# Antibody Fv substitutions against a PepSY-like protein

The target is a beta-lactamase-inhibitor-like PepSY-like domain-containing protein from Bacteroidota.

Target sequence: MKKLLIIAAVISTLSAAATNTPEAVTDRVLKAFKETFREARDITWHNYPEYFQANFKQAEVQIRAQFSDDGTLLKTIRYYGEEQLLPNVVARLKKRYAGKEIYGVTETSSNDDVNFVINLRDEDHYYIVTSDVFGNLQQTDKFKRADK

Starting Fv, numbered sequentially along each chain: VH: DVQLQESGPSLVKPSQTLSLTCSVTGDSISNSYWSWIRKFPGNRLEYMGYVLTSGIAAYNPSLKSRISITRDTSKNQYYLDLNSVTTEDTATYYCANVRATYWGQGTLVTVSA VL: DIVLTQSPATLSVTPGNSVSLSCRASQSIDSALHWYQQKSHESPRLLIKYASTLESGIPSRFSGSGSGTDFTLSINSVETEDFGMYFCQQPLTIFPTFGGGTKLEIK

A model of the two together, with the target as the first chain:
Amino acid sequence: MKKLLIIAAVISTLSAAATNTPEAVTDRVLKAFKETFREARDITWHNYPEYFQANFKQAEVQIRAQFSDDGTLLKTIRYYGEEQLLPNVVARLKKRYAGKEIYGVTETSSNDDVNFVINLRDEDHYYIVTSDVFGNLQQTDKFKRADK
Amino acid sequence: DVQLQESGPSLVKPSQTLSLTCSVTGDSISNSYWSWIRKFPGNRLEYMGYVLTSGIAAYNPSLKSRISITRDTSKNQYYLDLNSVTTEDTATYYCANVRATYWGQGTLVTVSA
Amino acid sequence: DIVLTQSPATLSVTPGNSVSLSCRASQSIDSALHWYQQKSHESPRLLIKYASTLESGIPSRFSGSGSGTDFTLSINSVETEDFGMYFCQQPLTIFPTFGGGTKLEIK
Repeated sequence: MKKLLIIAAVISTLSAAATNTPEAVTDRVLKAFKETFREARDITWHNYPEYFQANFKQAEVQIRAQFSDDGTLLKTIRYYGEEQLLPNVVARLKKRYAGKEIYGVTETSSNDDVNFVINLRDEDHYYIVTSDVFGNLQQTDKFKRADK
Repeated sequence: DVQLQESGPSLVKPSQTLSLTCSVTGDSISNSYWSWIRKFPGNRLEYMGYVLTSGIAAYNPSLKSRISITRDTSKNQYYLDLNSVTTEDTATYYCANVRATYWGQGTLVTVSA
Repeated sequence: DIVLTQSPATLSVTPGNSVSLSCRASQSIDSALHWYQQKSHESPRLLIKYASTLESGIPSRFSGSGSGTDFTLSINSVETEDFGMYFCQQPLTIFPTFGGGTKLEIK
């Protein structure tokens, strides 16, 4: 097996197919996944050095879930819109960013920490805002729309 | 399509623990945030707390030392435990999604000797 | 804490007439106010979000107005199905707070 440095140089040509094999996923991880994420669809598995990752949909939410080899859920990354976001975060975003559209949310959950990255836009700009569960907003980026 | 239903005892003695179950259909509870809300006699509503998609719970400070909200994703259920109840905890208890757009039918819990 | 005060506590109306319900916030909440209806033996139903936006499926006789600290829910030509409790709610805090409610009853 080539070292990560050598694989990085080669991966630029055929990276995804060589490193992600679903046959490495243990029964323990598969059981934990099925018990946690009911009615998951479009499931793909990816094997990484530190964890197994499932990429899937549940209802209309795209999810990446990371499991240790003993089936412990380490982290989830969820992609959704305004309708799934915490109501106090939505209310504070609408107050601070009046007239701007919330068009994407990335939720990251690990251990006892949950945070949100919110994408907003108006006619001319995109905005990237972070939040905790309390709705403490911090704008991290603003840039001009390329699609205008 | 999302439906919530509360279950549990309708009568609890003072100093005991009030324990309720919310059964959810039409969505996985791991896919949303789920809350407990109660309505007192006299129609005052109180948002008690909720469980996040991670399983972390957030509690109203007025109840923090007495309240526990947990879940079982394999049963698609989440739970309320309220310790050391008094007659002032007599209320109709609702489970709801965190946006409060889907509500259970409510269950009246009376705290009486 | 954000306190919401509703008035009147009870409002009697003859079907066909119009009414207005008041909600006042203890501090400015801009337009962050929702209205709920609760009929007897039912769970609450969202009517209006963000002071003035009608929730899908709610009859157009319901409308909301206000900003800052003073908010109004208006029902134009009250129907018999409209009697019950009405609550305002602010969603700005991690645990939303509700007003004390207004009972709308037949005169």

All structures and outcomes here come from computational prediction, and none reflects a measured affinity.

## Heavy-chain loops and light CDR-L3

Round 1 makes heavy S54→N in CDR-H2, which is predicted to be advantageous. The serine only grazes target S109 and V114, whereas asparagine hydrogen-bonds to the backbone of target S110 and rests against V114. The longer polar side chain probably bridges a gap that serine cannot. The substitution enters the running best.

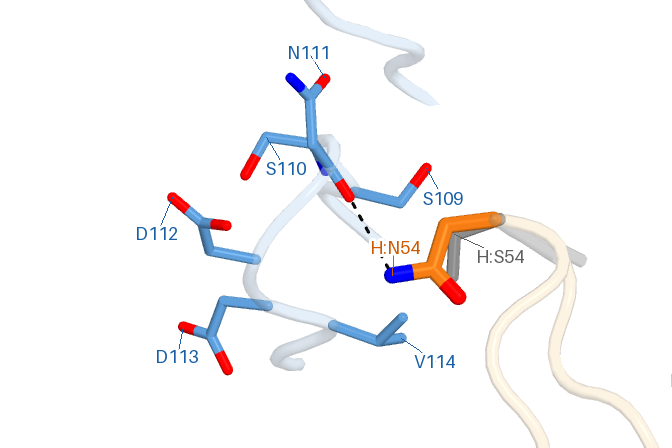
Heavy S54→N beside target S109 to V114, with the old side chain gray, the new one orange and target residues blue. Only one of the repeated predictions is pictured each time, with dashes for its possible hydrogen bonds; the text goes by what most predictions agree on, which may be fewer bonds.

In round 2, the neighboring heavy T53→M is expected to give a weaker binder and is dropped. Threonine lies against target E107 and hydrogen-bonds to it. Methionine instead touches target T76, R78 and S109, but has no hydroxyl to offer the carboxylate, and the new packing apparently does not compensate.

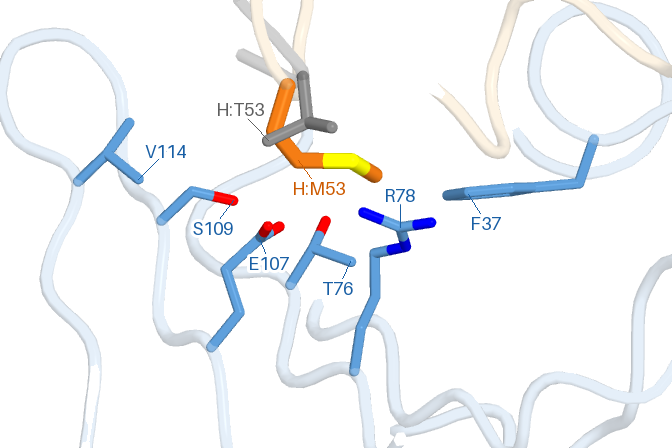
Heavy T53→M with target T76, R78, E107 and S109.

Round 3 combines heavy S28→D and N31→D in CDR-H1 with light P91→S in CDR-L3. The set is predicted to be damaging and is discarded. Heavy D28 trades a hydrogen bond to target Q58 for one to the R38 backbone. Heavy D31 still bonds to target Q58 but loses asparagine's contacts with V61 and R78. Light S91 only brushes target A91, where proline sat snugly, and light Y50 and L92 also lose their packing on that helix. Either region could be responsible.

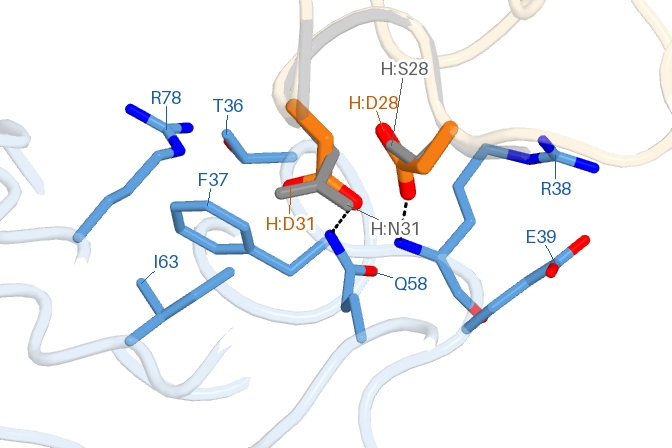
Heavy S28→D and N31→D with target R38, Q58 and R78.

Heavy R99→Y, in CDR-H3, is predicted to be tolerated in round 4, without a clear gain. Arginine bonds to the backbone of target E83 and touches P87. Tyrosine bonds to the backbone of target E82 and L85 and spreads over E83 to L85 and P87, while heavy I56 loses target D112. The broader contact brings no evident benefit, and arginine stays.

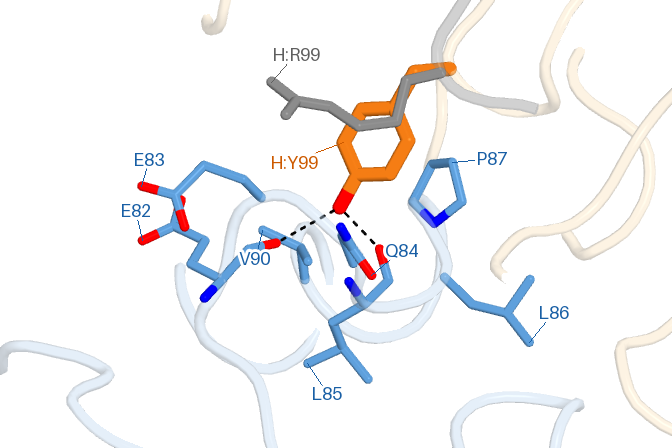
Heavy R99→Y along target E82 to P87.

Round 5 tests heavy S30→I in CDR-H1, and the variant is expected to be a weaker binder. Isoleucine keeps contact with target T36 and F37 but cannot make serine's hydrogen bond to the T36 backbone. Its own backbone bonds to target R78, while heavy N31 loses its backbone bond to that arginine and its bond to the target Q58 backbone. The small hydroxyl seems to help organize this polar network, and it is retained.

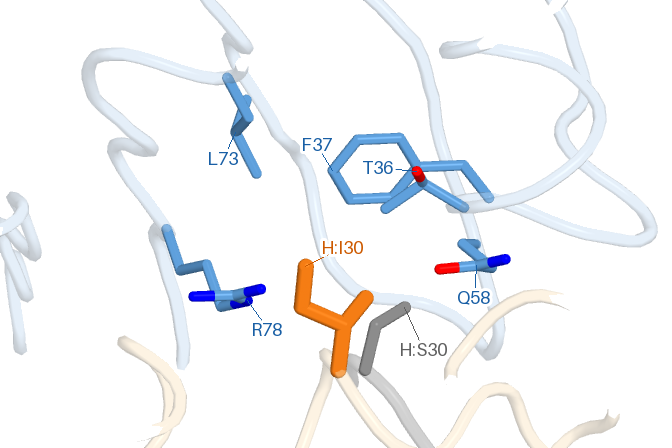
Heavy S30→I with target T36, F37, Q58 and R78.

For round 6, light L92→I in CDR-L3 is predicted to be damaging. Both isomers make a backbone hydrogen bond to target R92, but only leucine nestles against target A91 and R92. Light P91 also loses target A91. Branching closer to the backbone probably fits this helix less well, so leucine remains.

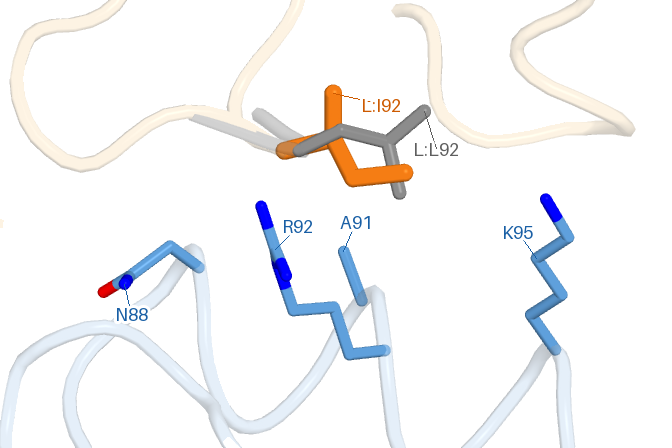
Light L92→I against target A91 and R92.

Round 7 introduces heavy I56→F in CDR-H2, with an essentially neutral prediction. Contact shifts from target D112 to N111. A larger hydrophobic group appears to gain little on this polar loop, and the running best is unchanged.

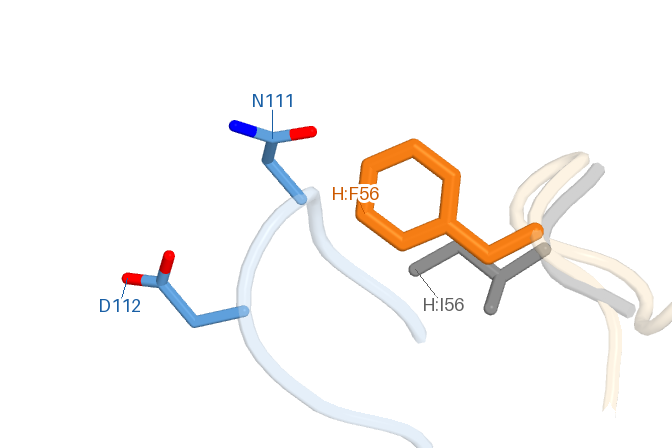
Heavy I56→F beside target N111 and D112.

Round 8 pairs heavy A58→L in CDR-H2 with heavy V98→T in CDR-H3. The pair is expected to make a stronger binder, and both are carried forward. Alanine has no consistent target contact, while leucine just reaches target V133. Threonine keeps valine's contact with target P87 but not with L86. Heavy Y50 also loses target L86, and light I94 loses V133. These contacts do not explain the gain, and neither substitution can be credited alone.

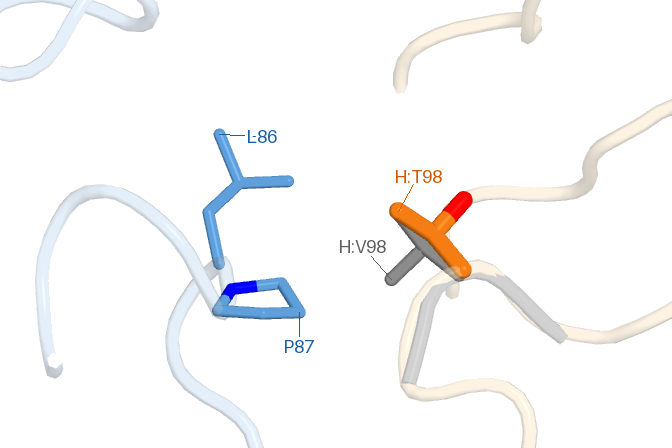
Heavy V98→T with target L86 and P87.

In round 9, light L92→G is predicted to be severely damaging and is rejected. Glycine loses the packing against target A91 and R92 along with the backbone hydrogen bond to R92, leaving only a faint contact with N88. Light Y50, heavy N31 and heavy T98 lose contacts too. Removing the side chain and making the loop more flexible plausibly unsettles the wider interface.

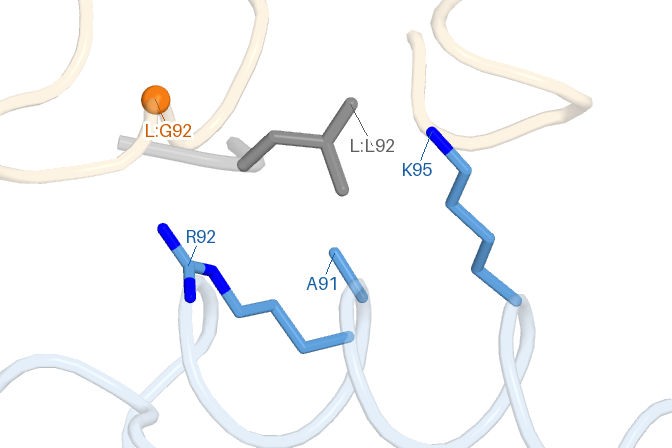
Light L92→G with target A91, R92 and K95.

## The interface rim and the target L86–P87 patch

Round 10 makes heavy D27→N in CDR-H1, which is predicted to be tolerated but is not adopted. Aspartate merely skims target E39 and A59, and asparagine has no lasting contact. The charge seems to matter little at this peripheral position.

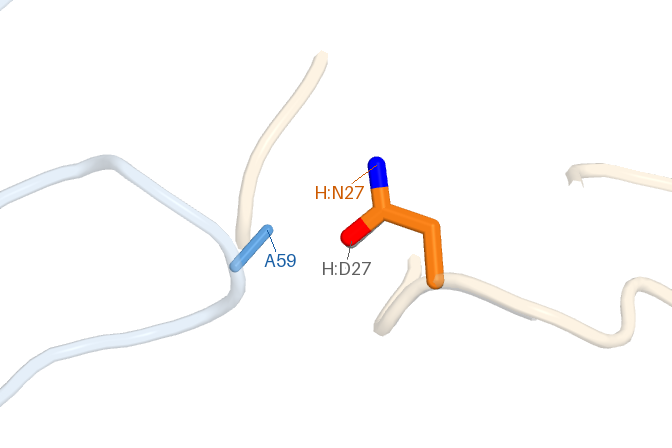
Heavy D27→N near target A59.

Heavy Y50→W, at the start of CDR-H2, is predicted to be advantageous in round 11. Tyrosine at this stage scarcely reaches target L86, whereas tryptophan lies against both L86 and P87. The larger ring probably covers this nonpolar patch more fully. Heavy N54 also gains a bond to the target D113 backbone, and light I94 meets target N88. Tryptophan joins the running best.

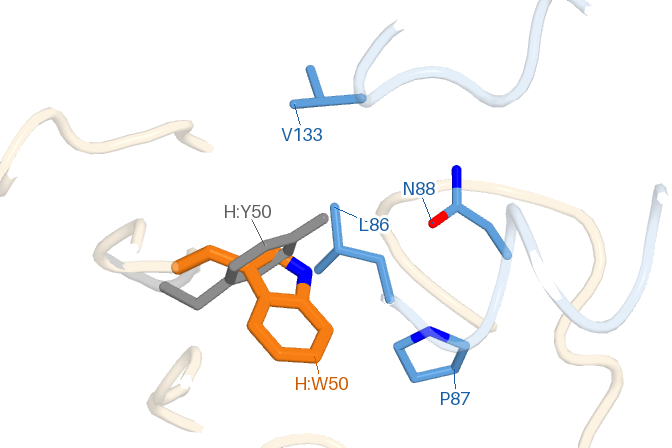
Heavy Y50→W with target L86, P87, N88 and V133.

With light S28→N in CDR-L1, round 12 leaves predicted binding about the same. Both residues are only marginally in contact with target K95. Nearby light D30 gains a salt bridge to that lysine without evident benefit, perhaps because exposed charges are already well solvated. Serine is kept.

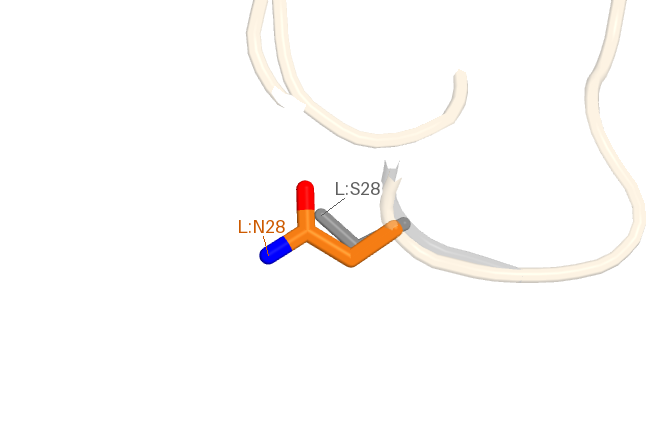
Light S28→N, with no target residue close enough to be drawn.

## Contacts across the heavy and light chains

Round 13 combines heavy N31→F, heavy L58→Y and light D30→T. The result is expected to be a much weaker binder and is set aside. Heavy F31 adds packing with target A59 and I63 but loses asparagine's side-chain hydrogen bonds to R78 and the Q58 backbone. Heavy S28 and S30 lose their bonds to target Q58 as well. Heavy Y58 extends from target V133 to F134, and light T30 keeps contact with target K95. Disruption around target Q58 is a plausible cause, although no substitution is isolated.

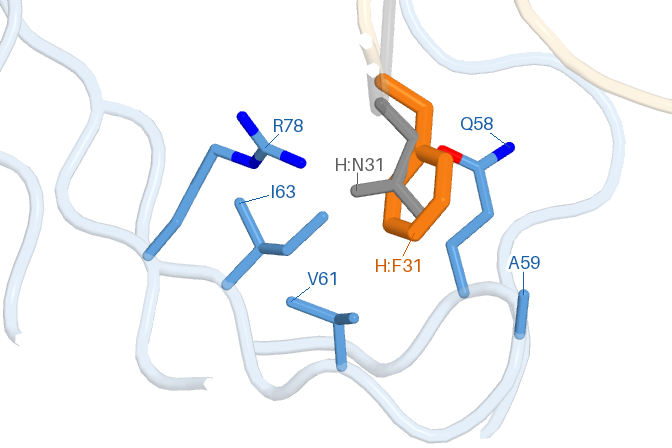
Heavy N31→F among target Q58, A59, V61, I63 and R78.

Heavy S32→K, heavy L52→R and light L92→M come together in round 14, and are predicted to be strongly damaging. Heavy K32 grazes target Q84, where serine had no stable contact. Heavy R52 keeps leucine's contact with target V114 but brings a charge to a nonpolar partner. Light M92 retains target A91 and the backbone bond to R92, yet no longer lies along that arginine. Heavy W50 also loses target P87. Any of the three could contribute, and none is kept.

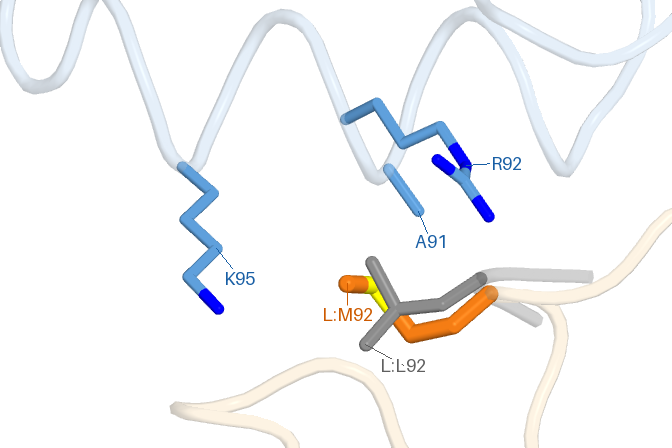
Light L92→M with target A91, R92 and K95.

Round 15 applies heavy Y33→H in CDR-H1, heavy I56→N and light D30→S, a combination expected to give a stronger binder. Heavy H33 preserves tyrosine's contact with target L86 and hydrogen bond to E107, but gives up F116. Heavy N56 replaces packing against target N111 and D112 with a bond to the N111 backbone, while heavy N54 loses its bond to the target D113 backbone. Light S30 still touches target K95. Asparagine may suit the polar loop better than isoleucine, but the gain belongs to the set, and all three enter the running best.

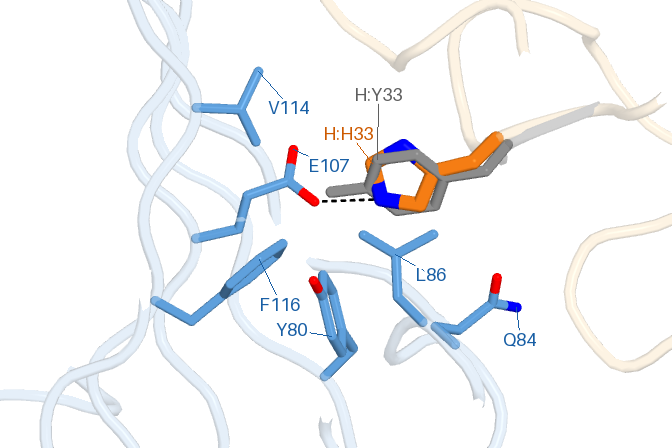
Heavy Y33→H with target L86, E107 and F116.

In round 16, heavy T53→A, light P91→Y and light L92→Q are together predicted to be highly damaging, and are not retained. Heavy A53 loses the hydrogen bond to target E107 and most of its contact with E107 and R78. Light Y91 touches target P87 and A91 but lacks proline's backbone bond to N88. Light Q92 keeps only the backbone bond to target R92. The losses at heavy 53 and light 92 echo rounds 2 and 6, though their separate shares are unknown.

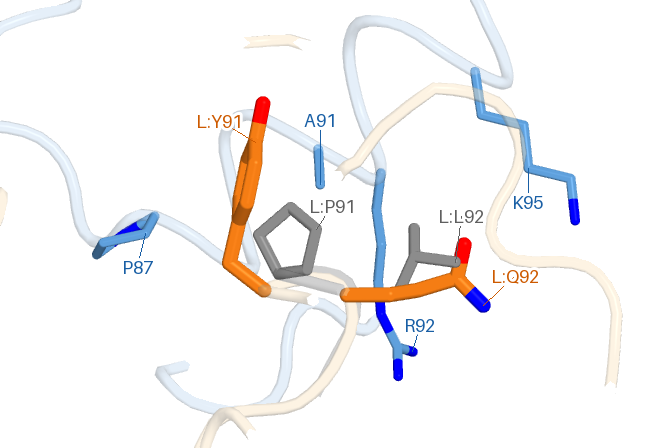
Light P91→Y and L92→Q with target P87, A91, R92 and K95.

## The overall interface

The best design is that of round 15, which is expected to be a much stronger binder than the start and has a confidently predicted interface. It carries heavy Y33→H, Y50→W, S54→N, I56→N, A58→L and V98→T, with light D30→S.

Its sequence: VH: DVQLQESGPSLVKPSQTLSLTCSVTGDSISNSHWSWIRKFPGNRLEYMGWVLTNGNALYNPSLKSRISITRDTSKNQYYLDLNSVTTEDTATYYCANTRATYWGQGTLVTVSA VL: DIVLTQSPATLSVTPGNSVSLSCRASQSISSALHWYQQKSHESPRLLIKYASTLESGIPSRFSGSGSGTDFTLSINSVETEDFGMYFCQQPLTIFPTFGGGTKLEIK

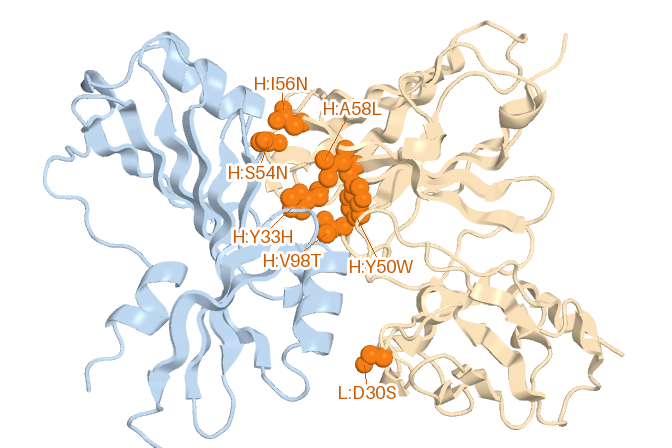
The whole final complex, with the target pale blue, the binder pale orange and side chains that differ from the start as orange spheres.

The predictions favor well-fitted hydrophobic side chains on the target's L86–R92 stretch: a large aromatic at heavy 50 over target L86 and P87, and leucine at light 92 against target A91 and R92. Every design that replaces this leucine fares worse. Light P91 and Y50 also meet target A91, while heavy L52 and L58 cover target V114 and V133.

Elsewhere, the predictions favor compact, neutral hydrogen-bonding residues. Heavy S28, S30 and N31 engage target Q58, with S30 also reaching T36 and R78. Heavy T53 and H33 bond to target E107, and heavy N54 and N56 to the backbone of target S110 and N111. The single substitutions support heavy S30, T53 and N54 most directly.

The main things to avoid are replacing the hydroxyls at heavy 30 and 53 with hydrophobic groups, and removing or reshaping light L92. Changes at heavy 31, heavy 52 and light 91 warrant caution, although they appear only in combinations. Heavy 27, heavy 99 and light 28 accept the substitutions tried, with no clear predicted gain.